# Substitutions in a minibinder against elongation factor 1-beta

The target was elongation factor 1-beta.

Target sequence: MGEVAVQYKIMPDPDIEVNVDDLMNLLQNLDESLGKVHNVEKKPLAFGLMFIELHAVIEDAEGLIDKFEAEMSSIEGVGEIEVLGMGRLL

Starting binder sequence: SESEALIAEIDRLIANYKNSTLEEYESVLERVAARTGNVERVAELKEFVRQIVENRSMLSDKDYVYHLKVFRGLTKRVLDDYDDWMANN

Predicted complex (target, then binder):
Amino acid sequence: MGEVAVQYKIMPDPDIEVNVDDLMNLLQNLDESLGKVHNVEKKPLAFGLMFIELHAVIEDAEGLIDKFEAEMSSIEGVGEIEVLGMGRLL
Amino acid sequence: SESEALIAEIDRLIANYKNSTLEEYESVLERVAARTGNVERVAELKEFVRQIVENRSMLSDKDYVYHLKVFRGLTKRVLDDYDDWMANN
């Protein structure tokens, strides 16, 4: 059992006028060495604003989930990241 | 600068979001229009913040504050664009 599936809620940085589609592309193209992004979906929040749901599979080794989350946070336009769910894979 | 003071006022209104009124946000936006001349963009920002404030009951406190921070960011962009133009001309 070497992998964990994680579902993330990613809020765009409120201080930056960001194109959410561009942000989705940046997230989809993250370095796969830390984790594999399987699905990136744009979801409505309110008043025409959107957030991103992201499904990733990350190796279940010490510190790798934290490093993957830090990589996502380093992208300009990514704001708060929340874990919606997490589960081990066989 | 006046731009910094305007953003600081928005920050104070957001920090006190439970008591801040639509009129207070609109008053800051009138000053943004007076400074920048961008009447059309300010009108859009007034509508945006009105939607947020008038629909407060439909939002959690966290989501309400998030939307106000988006409003702040959009307003800061108007001020920054003006200030950048003035600094280079």

All structures were model-generated, and the effects on binding were predicted from them rather than measured.

## p.Tyr66His

Binder Tyr66, on helix 4, lay against target Met11, Pro14 and Leu45 and hydrogen-bonded to the Pro12 backbone. Histidine had a strongly negative predicted effect relative to the start. No reliable complex emerged, perhaps because the shorter, more polar ring could not span these contacts.

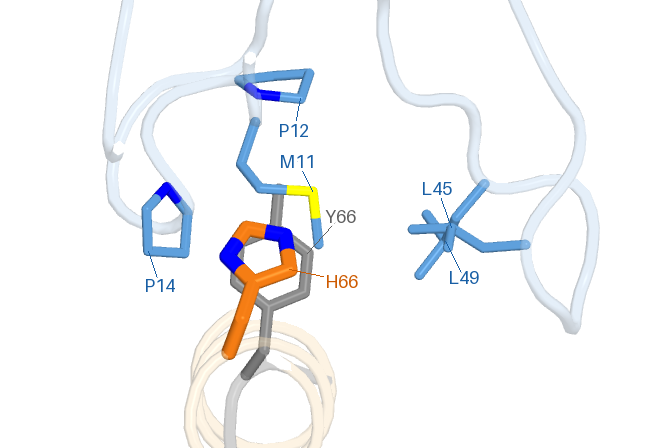
The p.Tyr66His site, with the old side chain gray, the new one orange, and target Met11, Pro12, Pro14, Leu45 and Leu49 blue. In every panel, a dashed line is a polar contact in that particular model; the discussion ignores those that don't recur across predictions.

## p.Asn55Ile and p.Tyr66Ile

Isoleucine replaced both binder Tyr66 and Asn55, a helix 3 residue touching target Phe47. The predicted effect was strongly negative, and the binder's placement became uncertain. Loss of the tyrosine was a plausible cause, but neither substitution was tested alone.

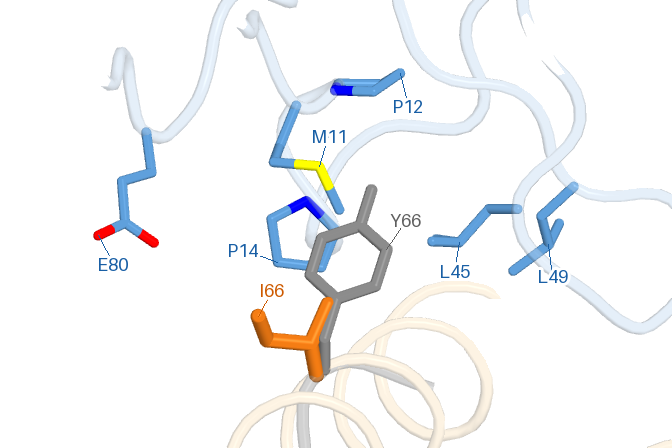
The p.Tyr66Ile variant overlaid on the earlier pose, with target Met11, Pro12, Pro14 and Leu45.

## p.Asn55Tyr

This design changed binder Asn55, beside target Phe47, to tyrosine. The predicted effect was neutral, so the start was retained. Binder Tyr55 and Phe48 both met target Phe47, but the added aromatic contact brought no evident benefit.

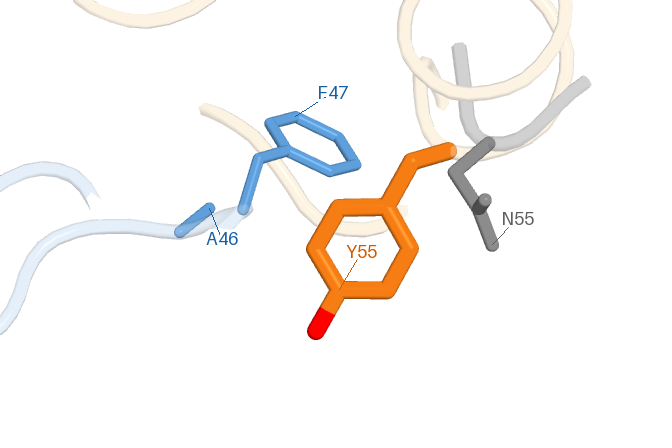
The p.Asn55Tyr site with target Ala46 and Phe47.

## p.Val70Leu

Binder Val70, on helix 4, rested against target Pro14 and Leu49. Leucine produced a large negative predicted effect and left no dependable binding arrangement. Both residues are hydrophobic, so length or branching was the likelier problem.

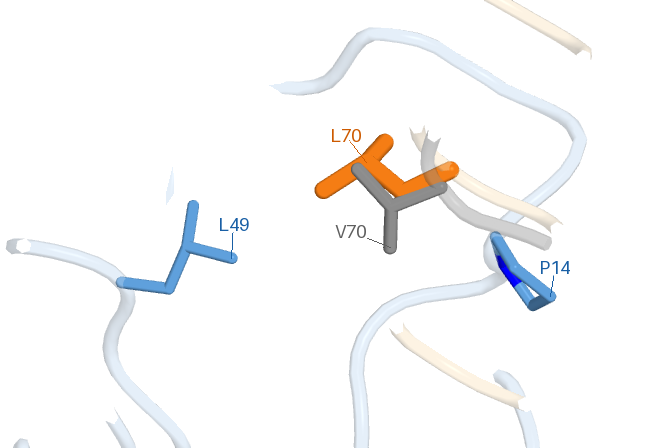
The p.Val70Leu site with target Pro14 and Leu49.

## p.Asn55Gly

Glycine removed the binder Asn55 side chain that touched target Phe47. The predicted effect was positive, making this the best design so far. Gly55 only grazed that ring, but binder Met58 now contacted it, and binder His67 gained a hydrogen bond to the target Ala46 backbone. Removing bulk may have let the target's Phe47 loop settle closer.

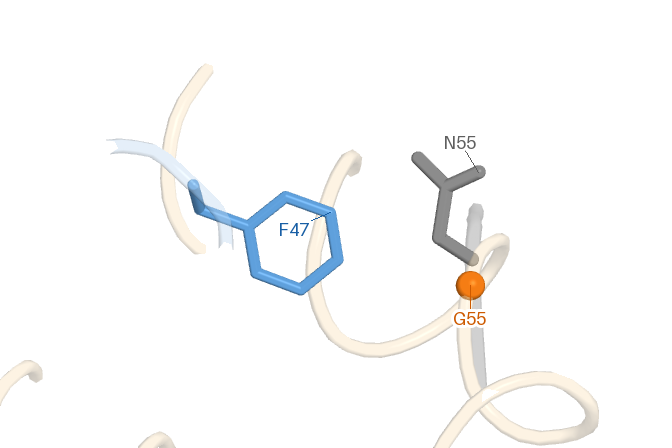
The p.Asn55Gly site beside target Phe47.

## p.Lys69Arg

In the Gly55 design, arginine replaced binder Lys69, which leaned on target Pro14 from helix 4. The predicted effect was neutral, and lysine stayed. Arginine kept the contact, suggesting that either long, positively charged side chain could serve.

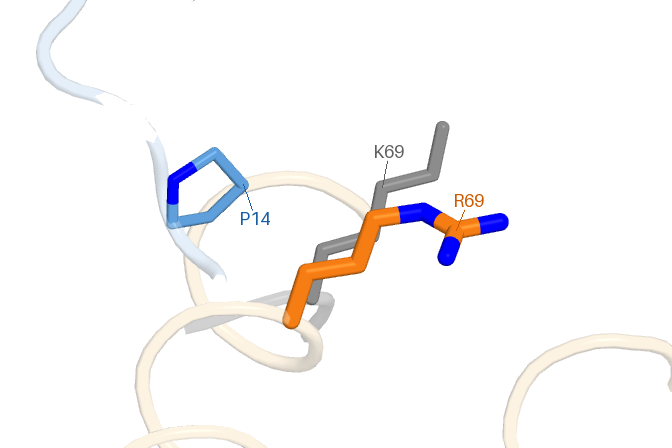
The p.Lys69Arg site beside target Pro14.

## p.Gln51Leu

Binder Gln51, on helix 3, lay against target Phe47. Changing it to leucine had a negative predicted effect. Leucine still met the ring, so the contacts did not explain the decline, and greater hydrophobicity alone was no advantage.

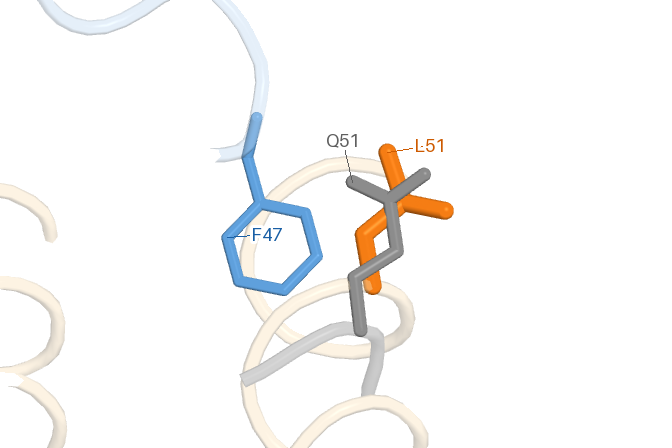
The p.Gln51Leu site with target Phe47.

## p.Tyr66Phe

Phenylalanine removed only the hydroxyl from binder Tyr66, the hydrogen-bond partner of the target Pro12 backbone. The predicted effect was strongly negative, with no well-defined complex. Because the ring remained, this pointed to the hydroxyl as an anchor among otherwise nonpolar contacts.

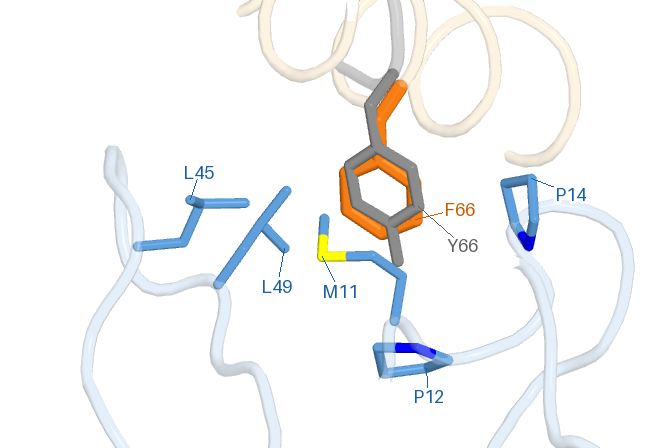
The p.Tyr66Phe site among target Met11, Pro12, Pro14, Leu45 and Leu49.

## p.Arg41Glu

This substitution reversed the charge of binder Arg41, a helix 3 residue then without a consistent target partner. Its predicted effect was neutral, and it was not kept. Glutamate found no stable partner either, and binder Met58 lost contact with target Phe47 at no apparent cost.

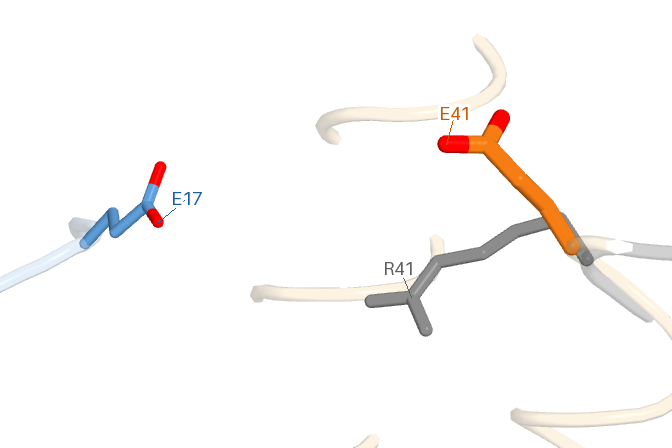
The p.Arg41Glu site with target Glu17.

## p.Val70Phe

Phenylalanine replaced binder Val70 against target Pro14 and Leu49. A large negative predicted effect followed, although both contacts persisted. Together with the leucine result, this suggested a space suited to a compact side chain.

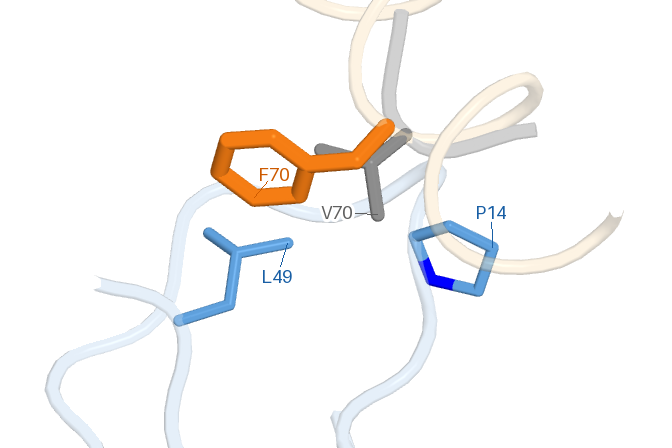
The p.Val70Phe site beside target Pro14 and Leu49.

## p.Ile52Val

Binder Ile52, on helix 3, only brushed target Phe47 in the best design so far. Shortening it to valine had a positive predicted effect, and Val52 was carried forward with Gly55. Its own contact remained marginal, while binder Tyr66 now also reached target Leu49. The benefit may therefore have come from a small shift in how the helices sat on the target.

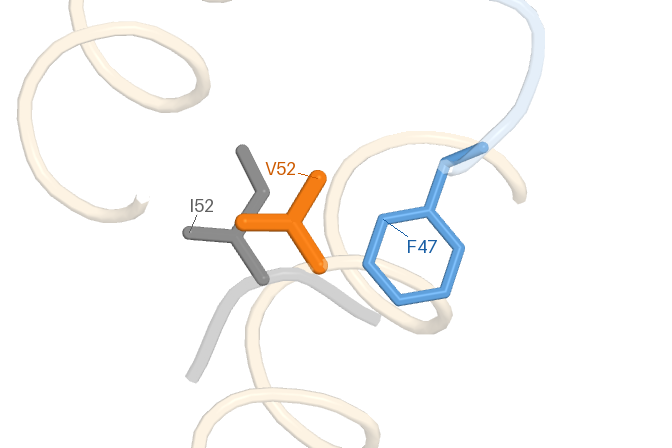
The p.Ile52Val site with target Phe47.

## p.Gly55Tyr

Tyrosine replaced binder Gly55, which scarcely reached target Phe47. The predicted effect was strongly negative. Binder Tyr55, Phe48 and Val52 all engaged that ring, but binder Leu59 left it. Binder Tyr66 lost target Leu49, and binder His67 touched target Ala46 without its former hydrogen bond.

The bulky side chain probably undid the fit gained with Gly55 and Val52. Tyrosine had matched asparagine earlier, but here it faced a better design.

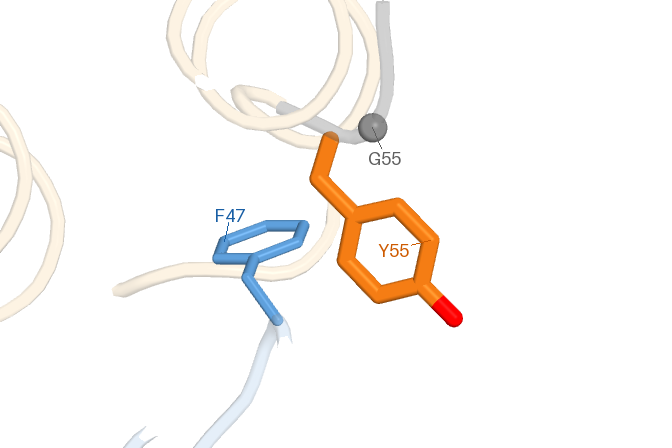
The p.Gly55Tyr site beside target Phe47.

## p.Asp63Lys

Binder Asp63, on helix 4, made only glancing contact with target Leu45. With lysine there, the predicted effect was strongly negative, and the binder could not be placed reliably. So slight a contact did not account for this, although repulsion from target Lys9 was one possibility.

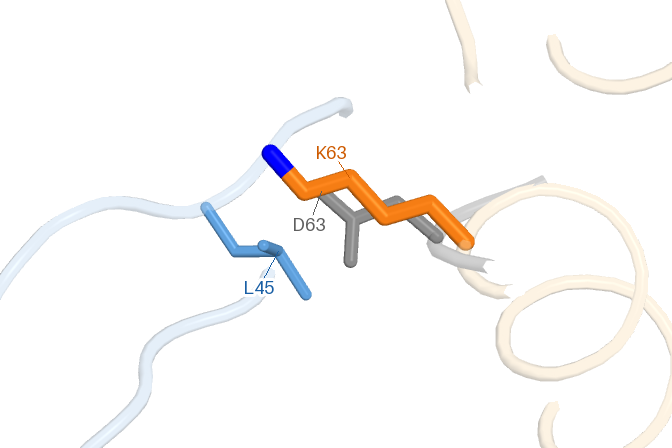
The p.Asp63Lys site with target Leu45.

## p.Tyr66Trp

Tryptophan replaced binder Tyr66, which by now touched target Met11, Pro14, Leu45 and Leu49 and bonded to the Pro12 backbone. The predicted effect was large and negative.

Tryptophan nevertheless kept all these interactions and also pressed against target Pro12. Binder Val52 gained contact with target Phe47, and binder Asp63 met target Leu45 and formed a salt bridge with Lys9. However, binder His67 lost its hydrogen bond to target Ala46, suggesting that the larger ring disturbed the neighbouring fit.

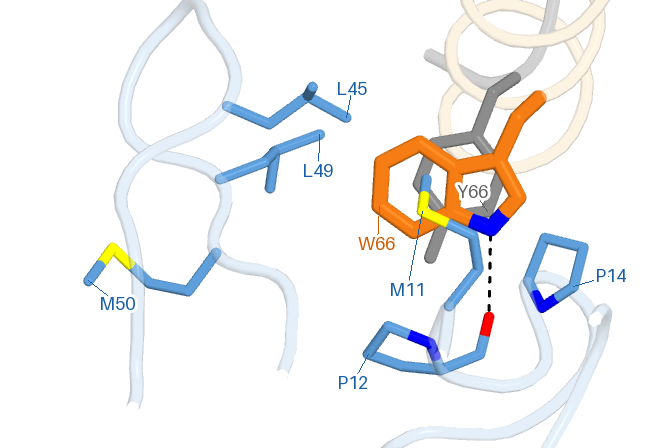
The p.Tyr66Trp site among target Met11, Pro12, Pro14, Leu45 and Leu49.

## p.Tyr66Phe and p.Lys69Arg

This design combined phenylalanine at binder Tyr66, the partner of the target Pro12 backbone, with arginine at binder Lys69, beside target Pro14. The pair had a strongly negative predicted effect and gave no trustworthy complex. The single substitutions implicated the missing hydroxyl, for which arginine apparently could not compensate.

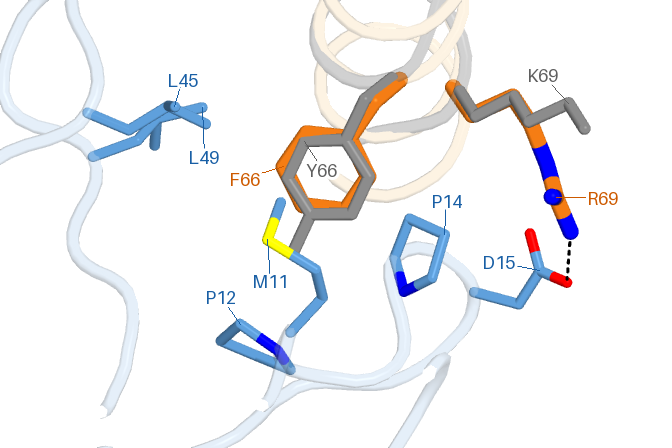
The p.Tyr66Phe and p.Lys69Arg sites with target Met11, Pro12, Pro14, Asp15 and Leu45.

## p.Leu74Arg and p.Arg77Thr

On binder helix 4, Leu74 touched target Glu17 and Arg77 formed a salt bridge with it. They became arginine and threonine, respectively. The predicted effect was positive, and both joined the best design so far.

Arg74 lay against target Glu17 without a clear salt bridge, while Thr77 hardly reached it. A positive charge may suit this acidic loop better at position 74, but neither substitution could be credited separately.

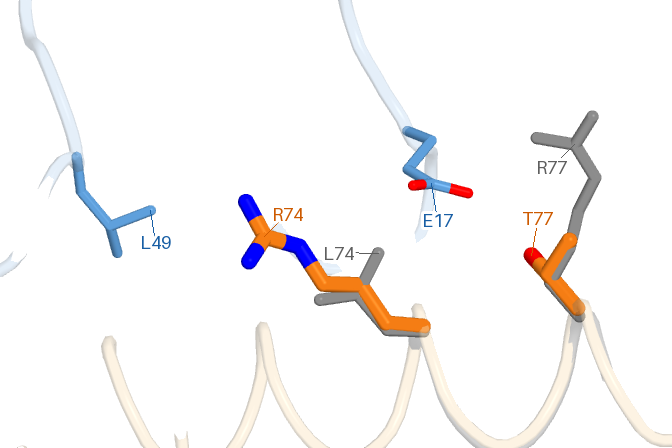
The p.Leu74Arg and p.Arg77Thr sites with target Glu17 and Leu49.

## p.Tyr66Arg and p.Gly73Pro

Arginine replaced binder Tyr66 on the nonpolar patch around target Met11, and proline replaced binder Gly73, which skimmed target Pro14 and Asp15. Together they had a strongly negative predicted effect, leaving the binding geometry unresolved. Either could have contributed, since arginine brought charge to a hydrophobic surface and proline could distort helix 4.

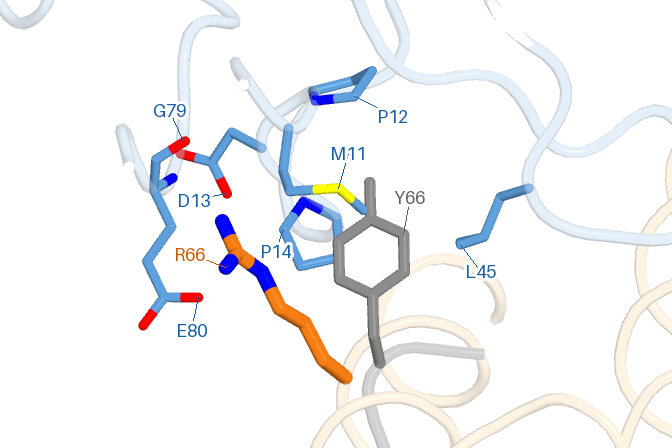
The p.Tyr66Arg site with target Met11, Pro12, Asp13, Pro14, Leu45 and Glu80.

## p.Asp63Ser

Serine replaced binder Asp63 at the edge of target Leu45. The predicted effect was negative, and Ser63 made no lasting target contact. Removing the charge cost less than reversing it had in an earlier background, consistent with an electrostatic role for aspartate.

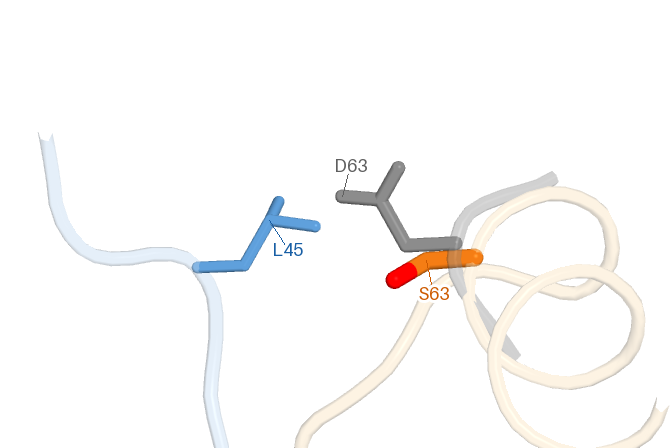
The p.Asp63Ser site with target Leu45.

## p.Tyr66Arg

Here arginine alone replaced binder Tyr66, which contacted target Met11, Pro12, Pro14, Leu45 and Leu49. The predicted effect was again strongly negative, with no credible placement. Arginine was thus damaging without the proline, probably because a flexible, charged chain could not reproduce tyrosine's flat ring and positioned hydroxyl.

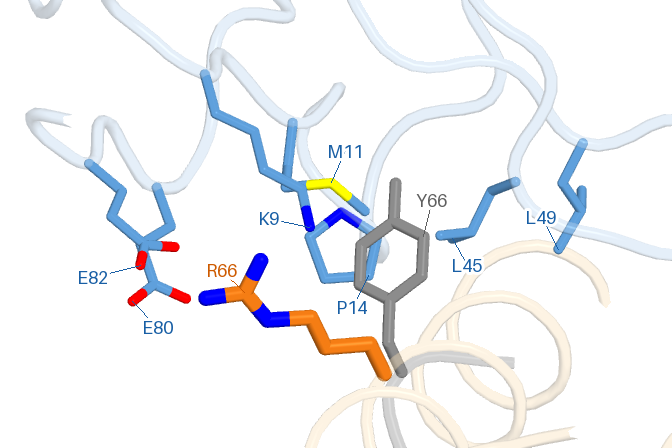
The p.Tyr66Arg site with target Lys9, Met11, Pro14, Leu45, Leu49, Glu80 and Glu82.

## The resulting design

The best design overall carried p.Ile52Val, p.Asn55Gly, p.Leu74Arg and p.Arg77Thr. Their combined predicted effect relative to the start was strongly positive, and the interface was modelled with confidence.

Final binder sequence: SESEALIAEIDRLIANYKNSTLEEYESVLERVAARTGNVERVAELKEFVRQVVEGRSMLSDKDYVYHLKVFRGRTKTVLDDYDDWMANN

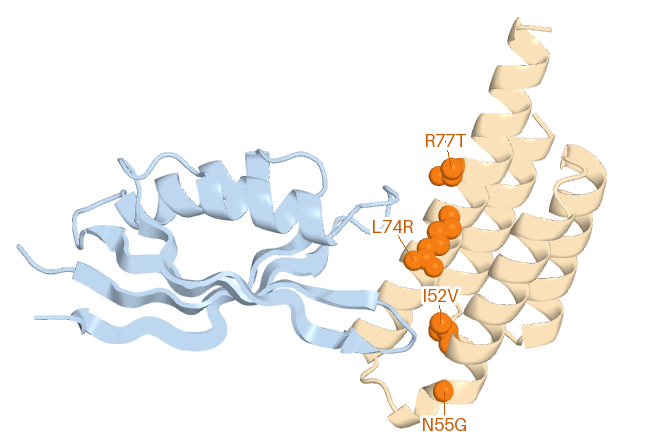
The final complex, with the target pale blue, the binder pale orange and the side chains that differ from the start as orange spheres.

## What the predictions favored

Binder helix 4 carried the core of the interface. The predictions favored tyrosine at 66, with its ring on the target's nonpolar patch and a hydrogen bond to the Pro12 backbone, and compact valine at 70 against target Pro14 and Leu49. Binder His67, never varied, contacted target Leu45, Ala46, Phe47 and Leu49 and supplied another backbone hydrogen bond. Aspartate was preferred at binder position 63 despite little direct contact.

Around target Phe47, the favored binder residues were glutamine at 51, valine at 52 and glycine at 55, with the unchanged Leu59 against the ring. Basic binder residues met the target's acidic groups: Lys62 formed a salt bridge with target Glu80, and Arg41 formed one with target Glu17 in the final model. Binder Arg74, favored together with Thr77, also touched target Glu17.

The predictions argued against replacing binder Tyr66, enlarging Val70, adding bulk at Gly55, putting leucine at 51, or removing or reversing the charge of Asp63. Side chains that fit the available space and preserved the hydrogen bonds to the target backbone appeared to matter more than additional contacts.